Researcher: The target is a DapH/DapD/GlmU-related protein from Eggerthellaceae: EDSVIGPDSRLTDTTVGCGCVVDETVAVEAQIDDGATCGPRAYLRPAAHLCEGAKAGTHVEIKKSTVGKGSRVPHLSYIGDTTIGEDVNVGAGSITCNYDGKKKHATTIGDGAFIGSDTMMVAPVNIGAGAIIGAGSCITKDVAPDALALTRPEQREIPGWAAKKRERQE

The starting design is an 81-residue minibinder: GPPPSQYIRAPRDDEIIVKTDEDGDITIKVITKDPKAVTVELPGEENYVKTIDTEPAPESEKNKGKKVVTYRFIPKDHHHN

Folding the sequences together gives this model.
């Protein structure tokens, strides 16, 4: 089966290996290795490197980062200044917080880690191999290999609040 | 401005390299055993001078028997001419 780029992809200074699909993707100064897939609507910024079989899916932006062999960043995520190992899954809506207002800082994610959806990774941070990050977490400290890390704000519910607000505004 | 979209179809074993320079010239290289199986299209191709050159691929194990087909698209309204 043929490799296909586009028709709505825009590649600049980018190398694409064998067996790739690059669908509706903008890539600049990127490297896309054999079997990798991109898009639709991915944005690969300079020094993005999708290793063999890696995926950068829909609404994913990757900058100056390596996505290791077989790893997936499939949905709605920003990956910057990050080294992702092999066979990692990055849950939808995850953000590497790589800029603190002055400097860019790096993140590493070890082989086999599972990053839950809507995870904020506040760089600099190292997530150990095989670690599991609970969905919705804000990770500010290194996570040991094979550990579970999560943060949970307390859920609070005020019954009827919106209905009463509408009544007061009438 | 951003470069134009590209549509490239090539045999599974081919490598594809896309370059754009500051003048808007677009170079697409496909490393392939079968140049005739490669399709390279841009929207608005009529606005470009298109050339295709073929040369032997750099020697390596992965490039055995392959050629580099270079597609070059040069904007026709290149005012430096």
């Amino acid at each position: 089966e043929d490799s296909v780029i586009g028709p709505d992809s825009r590649l600049t200074d980018t190398t694409v290996g064998c067996g790739c699909v690059v669908d509706e993707t903008v890539a600049v100064e990127a490297q896309i290795d054999d079997g990798a897939t991109c898009g639709p609507r991915a944005y690969l910024r300079p020094a993005a490197h999708l290793c063999e079989g890696a995926k950068a899916g829909t609404h994913v932006e990757i900058k100056k980062s390596t996505v290791g062999k077989g790893s997936r960043v499939p949905h709605l995520s920003y990956i910057g200044d990050t080294t992702i190992g092999e066979d990692v899954n990055v849950g939808a809506g995850s953000i590497t917080c790589n800029y603190d207002g002055k400097k860019k800082h790096a993140t590493t994610i070890g082989d086999g880690a599972f990053i839950g959806s809507d995870t904020m990774m506040v760089a600099p941070v190292n997530i150990g191999a095989g670690a599991i990050i609970g969905a919705g977490s804000c990770i500010t400290k290194d996570v040991a290999p094979d550990a579970l890390a999560l943060t949970r704000p307390e859920q609070r519910e005020i019954p009827g609040w919106a209905a009463k607000k509408r009544e007061r505004q009438e | 401005g951003p470069p134009p979209s590209q549509y490239i179809r090539a045999p599974r074993d081919d490598e594809i390299i896309v370059k754009t320079d500051e003048d808007g010239d677009i170079t697409i290289k496909v490393i392939t055993k079968d140049p005739k199986a490669v399709t390279v299209e841009l929207p608005g191709e009529e606005n470009y001078v298109k050339t295709i050159d073929t040369e032997p691929a750099p020697e390596s194990e992965k490039n055995k028997g392959k050629k580099v087909v270079t597609y070059r698209f040069i904007p026709k309204d290149h005012h430096h001419n």

Where do they meet?

Modeller: Two binder strands pair with target strands through backbone hydrogen bonds. The first, including Gln6 through Ala10, follows the target from Ser9 to Ser3. The second, including Ile16 through Thr20, follows it from Val16 to Asp13. Every structure and binding outcome here is computed, not measured.

Researcher: Should asparagine in place of Lys19 go into affinity maturation?

Modeller: It is optional; predicted binding is about the same. Lysine packs against target Asp13, whereas asparagine hydrogen-bonds to it, apparently an even trade. The starting design remains the current lead.

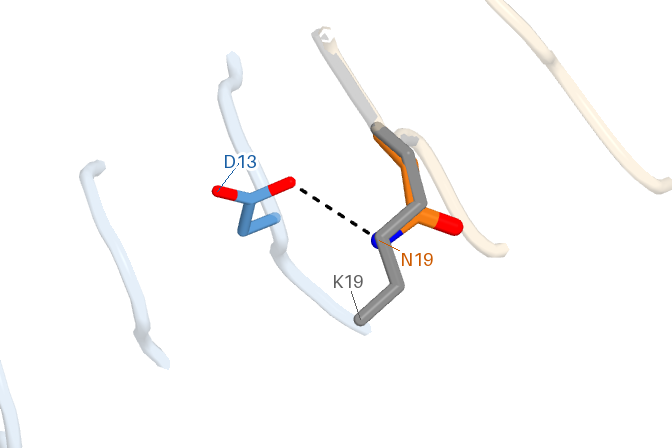
Asparagine replaces Lys19 near target Asp13, with the old side chain gray, the new orange and target residues blue. Here and below, any dashes link polar atoms that lie close in one sampled model; only those that persist from model to model count as bonds in the text.

Researcher: How do you rate aspartate in place of Gln6 with tyrosine in place of Arg9?

Modeller: A far worse binder, as modelled, with no reliable placement. Gln6 hydrogen-bonds to the target backbone at Ser9 and Leu11, and Arg9 forms a salt bridge with target Asp2. Disturbing either could be responsible.

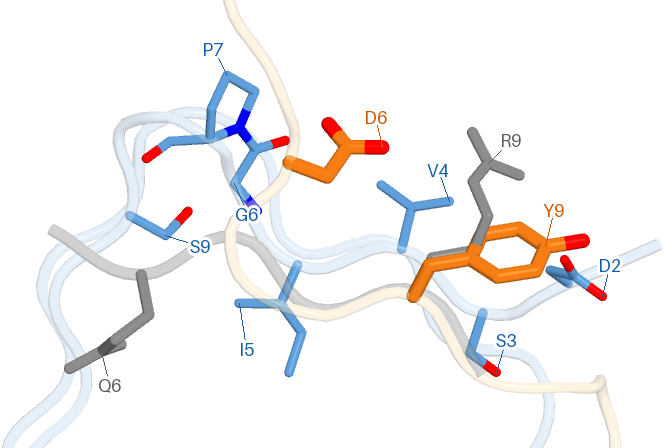
Aspartate replaces Gln6 and tyrosine replaces Arg9, overlaid on the earlier pose beside target Asp2 through Pro7 and Ser9.

Researcher: With valine in place of Pro3 and histidine in place of Asp14, how does binding compare?

Modeller: It is predicted to be worse than the current lead's. Valine, like proline, only grazes the target. Histidine turns a marginal contact into hydrogen bonds with target Ser3 and Gly17, but binder Arg12 loses its backbone bond to target Gly19, and binder Ile17 leaves target Thr15. Accommodating the ring may displace the loop.

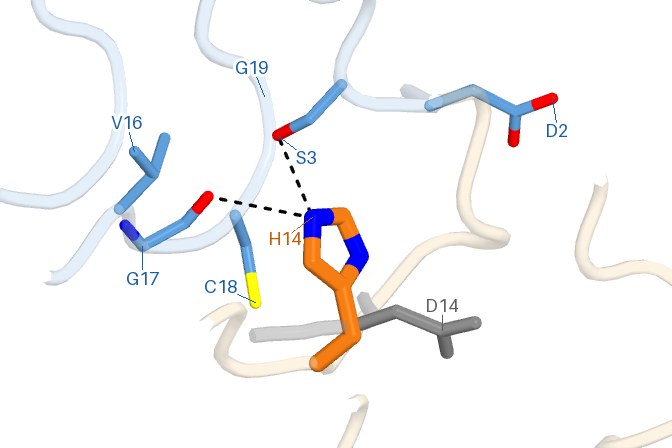
Histidine replaces Asp14 near target Ser3, Gly17, Cys18 and Gly19.

Researcher: With asparagine in place of Tyr7 and leucine in place of Ile8, is recognition compromised?

Modeller: Yes, severely, in the prediction; no convincing complex emerges. Tyr7 covers target Gly6 and Pro7, while Ile8 pairs with and rests against target Ile5. Losing the aromatic ring or isoleucine's strand-favoring branching might undo this.

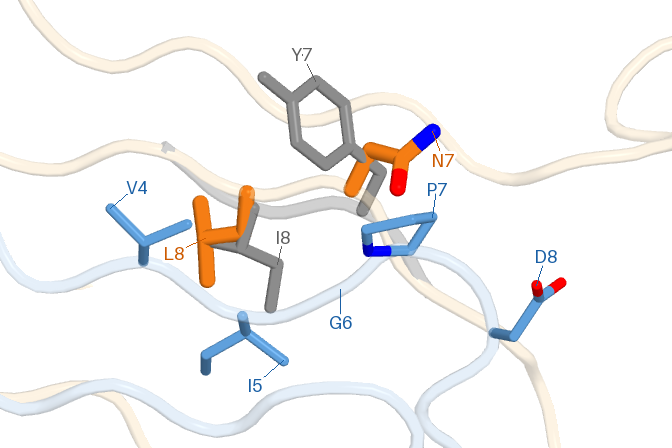
Asparagine replaces Tyr7 and leucine replaces Ile8 beside target Val4 through Asp8.

Researcher: Should alanine in place of Ser5 and lysine in place of Arg12 go forward?

Modeller: Yes; they boost predicted binding, and this variant becomes the current lead. Position 5 shifts from target Asp8 to Arg10, which also gains a hydrogen bond with binder Pro3's backbone. Lys12 keeps the bond to target Gly19 and adds packing against the oppositely charged Glu1. Either replacement could supply the gain.

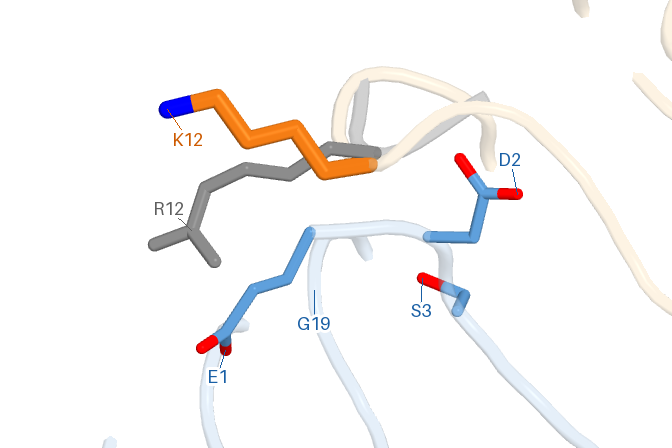
Lysine replaces Arg12 near target Glu1, Asp2, Ser3 and Gly19.

Researcher: Evaluate isoleucine in place of Val18: better, worse or equivalent?

Modeller: Equivalent in predicted binding, so valine stays. Both branched side chains meet target Leu11 and preserve backbone pairing with Asp13 and Thr14, although binder Lys19 loses its Asp13 contact.

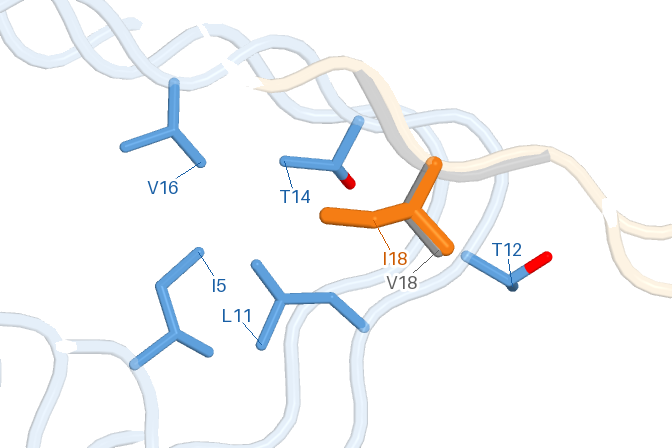
Isoleucine replaces Val18 near target Ile5, Leu11 and Thr14.

Researcher: How does lysine in place of Gln6 with threonine in place of Ile17 compare?

Modeller: It is expected to bind far worse, and its placement is uncertain. Lysine would put positive charge where glutamine lies against target Arg10, and threonine offers target Thr15 less nonpolar surface than isoleucine. Both are possible causes.

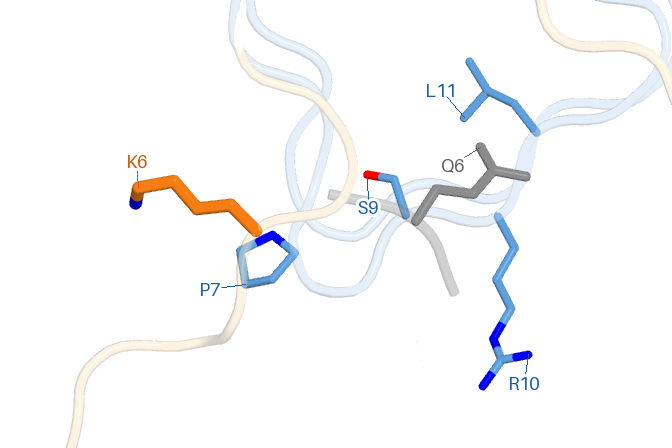
Lysine replaces Gln6, overlaid on the earlier pose near target Ser9, Arg10 and Leu11.

Researcher: With asparagine in place of Gln6 and glutamine in place of Arg9, what happens to recognition?

Modeller: Predicted recognition is badly compromised, leaving no dependable arrangement. The shorter amide may not reach target Leu11's backbone, and neutral glutamine cannot reproduce arginine's salt bridge to target Asp2.

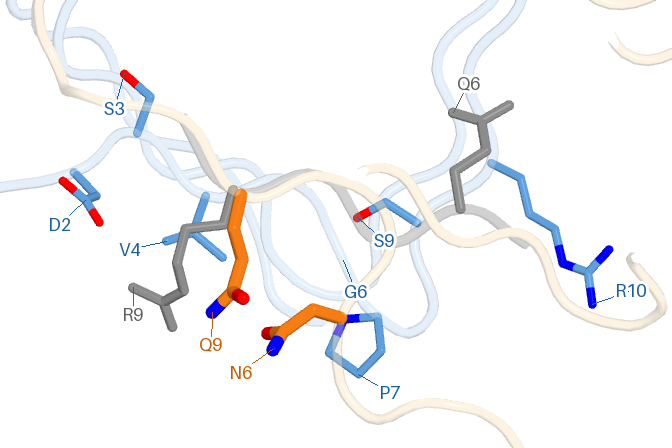
Asparagine replaces Gln6 and glutamine replaces Arg9, overlaid on the earlier pose near target Asp2, Val4, Ser9 and Arg10.

Researcher: Should glycine in place of Asp14 and asparagine in place of Lys19 enter maturation?

Modeller: Yes; computed binding improves, and both join the current lead. Asn19 again trades packing for a hydrogen bond to target Asp13. Gly14, like aspartate, only skims the target, and binder Arg9 stops packing against target Asp2. Since asparagine alone is neutral in the starting design, glycine may help by relaxing the loop or removing charge near an acidic target, but it is not tested alone.

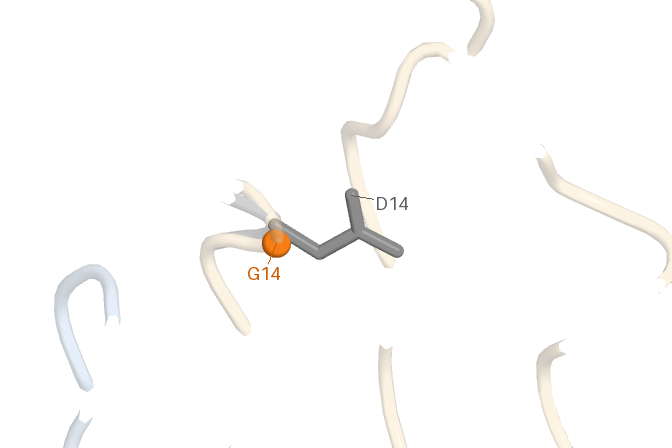
Glycine replaces Asp14, with no target residue close enough to draw.

Researcher: How do you rate serine in place of Pro58?

Modeller: Equivalent, by prediction. Neither residue makes lasting target contact from this loop, and proline stays.

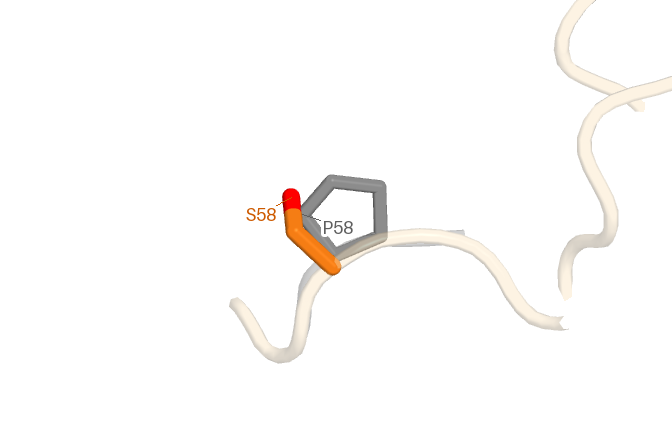
Serine replaces Pro58, with no target residue close enough to draw.

Researcher: With valine in place of Pro11, how does binding compare?

Modeller: It is modelled as far worse. Valine presses against target Asp2, which proline merely brushes, but binder Lys12 loses both target Glu1 and Gly19. Proline's rigid ring probably holds its neighbor in position.

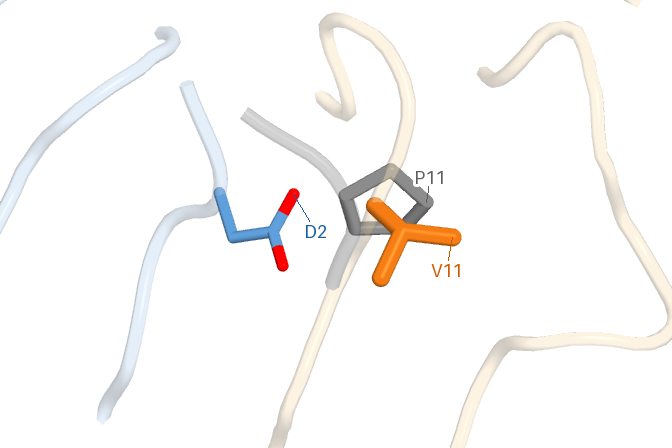
Valine replaces Pro11 near target Asp2.

Researcher: Do threonine in place of Gln6 and leucine in place of the binder's Asp13 affect recognition?

Modeller: Yes, predicted recognition falls sharply, without a credible binding geometry. Binder Asp13 scarcely reaches target Cys18, so losing glutamine's contacts with target Arg10 and Leu11 is the likelier cause, though a loop effect remains possible.

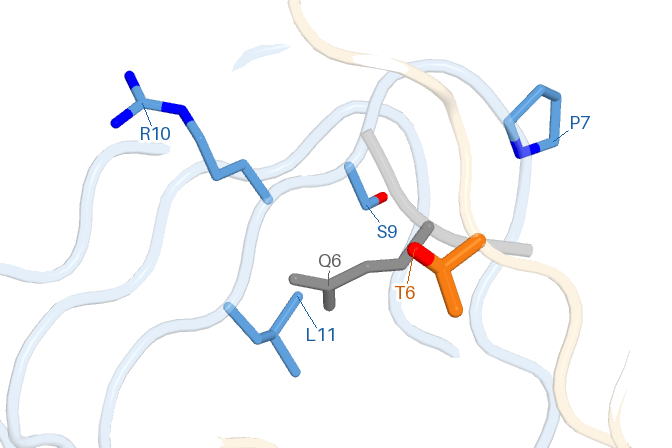
Threonine replaces Gln6 near target Pro7, Ser9, Arg10 and Leu11.

Researcher: Should methionine in place of Ala10 go forward?

Modeller: No; it greatly undermines predicted binding. Methionine keeps alanine's backbone bond to target Ser3 and adds packing there. Binder Tyr7 gains target Val4, while binder Glu15 moves from target Thr15 to Gly17. The contacts do not clearly explain the drop; the bulk may shift the strands.

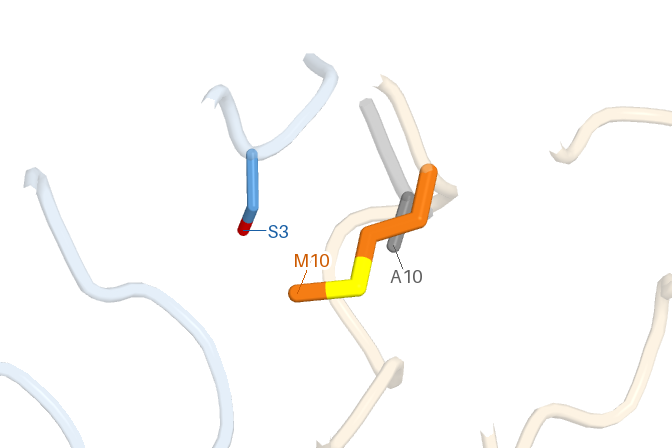
Methionine replaces Ala10 near target Ser3.

Researcher: Evaluate proline in place of Ala5 with tyrosine in place of Val18.

Modeller: A far worse predicted binder. Tyrosine retains valine's contacts, but position 5 moves from target Arg10 to Pro7. Binder Pro3 releases target Arg10, and binder Gln6 loses its backbone bond to target Ser9. Proline may distort the strand's entrance, though tyrosine's bulk could contribute.

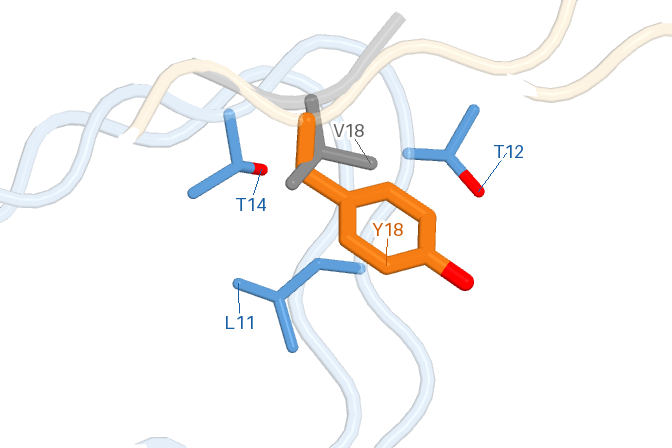
Tyrosine replaces Val18 near target Leu11, Thr12 and Thr14.

Researcher: With lysine in place of Glu15, how does binding compare?

Modeller: It is predicted to be better, making this the current lead. Both residues lie against target Thr15, and binder Ile17 loses its contact there, so packing does not explain the gain. Positive charge plausibly suits this acidic target.

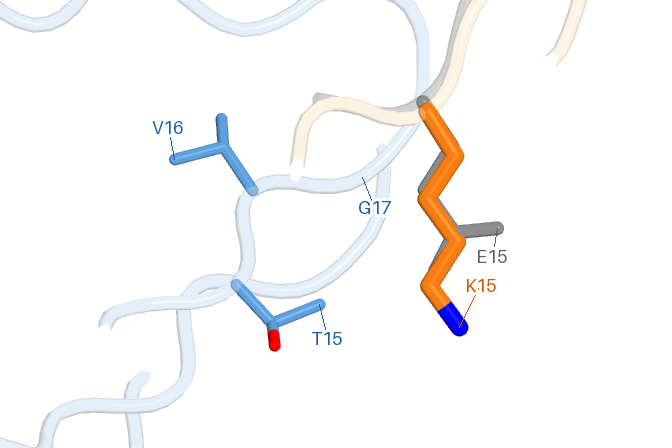
Lysine replaces Glu15 near target Thr15, Val16 and Gly17.

Researcher: With tyrosine in place of Ile8 and leucine in place of Ala10, does recognition change?

Modeller: Yes, it is heavily compromised in the model, with no trustworthy fit. The original residues pair with target Ile5 and Ser3, where larger side chains may crowd the strand. That agrees with the methionine result at position 10.

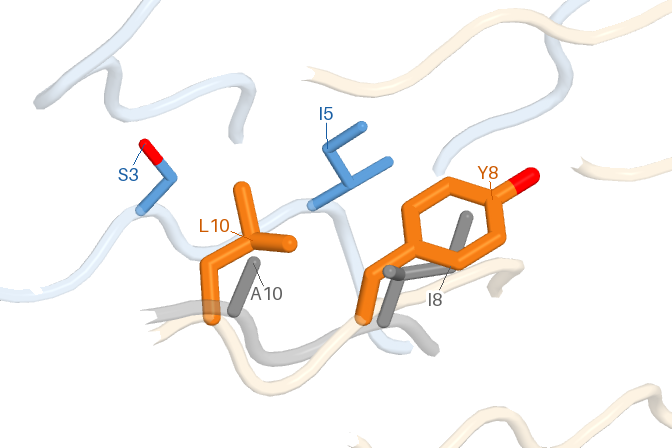
Tyrosine replaces Ile8 and leucine replaces Ala10, overlaid on the earlier pose near target Ser3 and Ile5.

Researcher: Should phenylalanine in place of Ile8 and arginine in place of Pro11 enter maturation?

Modeller: No; expected binding is far weaker, and the binder has no settled position. Phenylalanine may fit target Ile5 less well than isoleucine, but losing the proline beside target Asp2 and Ser3 could suffice.

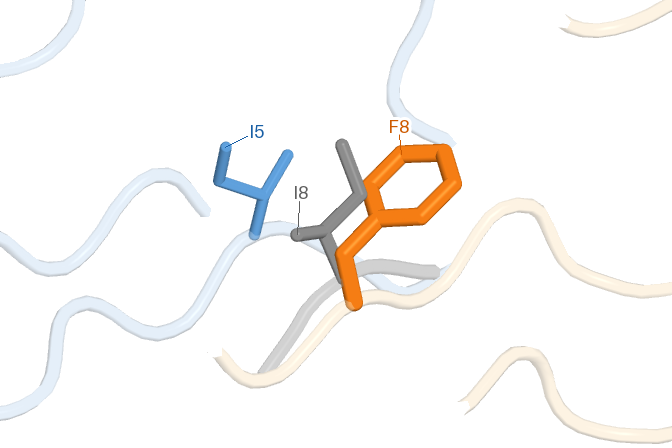
Phenylalanine replaces Ile8 near target Ile5.

Researcher: How do you rate serine in place of Pro3 with lysine in place of Arg9?

Modeller: Equivalent as computed, so neither is kept. Serine preserves the backbone bond to target Arg10 and adds a hydrogen bond to Thr12, perhaps offsetting the Arg10 packing lost by binder positions 3 and 6. Lysine, like arginine in the current lead, only grazes target Ser3 and Val4.

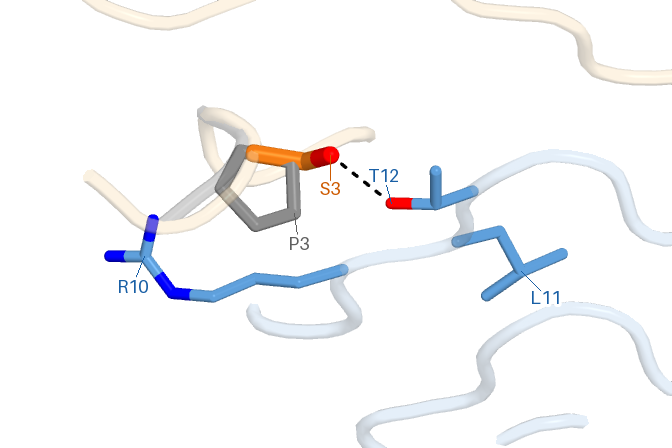
Serine replaces Pro3 near target Arg10, Leu11 and Thr12.

Researcher: Which design is best overall?

Modeller: The one carrying Ala5, Lys12, Gly14, Lys15 and Asn19, which has a confidently modelled interface and far better predicted binding than the start: GPPPAQYIRAPKDGKIIVNTDEDGDITIKVITKDPKAVTVELPGEENYVKTIDTEPAPESEKNKGKKVVTYRFIPKDHHHN

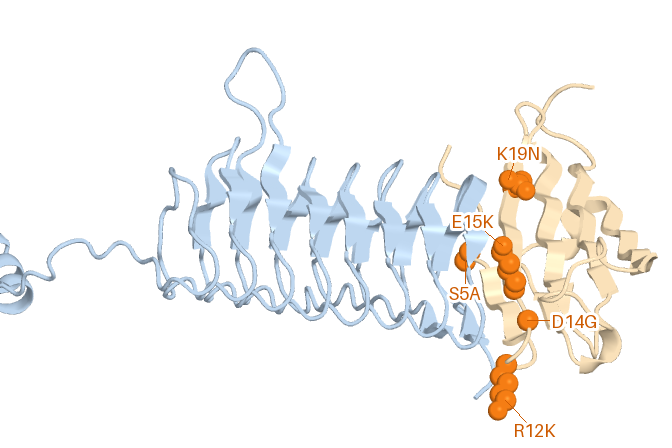
The final complex shows the target pale blue, the binder pale orange and changed side chains as orange spheres.

Researcher: What does this target want from a binder?

Modeller: The predictions favor two backbone-paired strands with branched hydrophobic side chains: Ile8 and Ile16 against target Ile5, and valine or isoleucine at 18 against target Leu11. They favor keeping Gln6's long amide for the target backbone and Tyr7's ring over target Gly6 and Pro7, although positions 6 to 8 change only in paired replacements. Lysine or asparagine at 19 suits target Asp13.

Around the connecting loop, they favor small Ala10, rigid Pro11 and positive Lys15, with Lys12 and Gly14 supported only in combinations. They argue against bulk at 10 and, less certainly, aromatics at 8 or proline at 5. Above all, they disfavor gaining side-chain contacts at the expense of backbone pairing.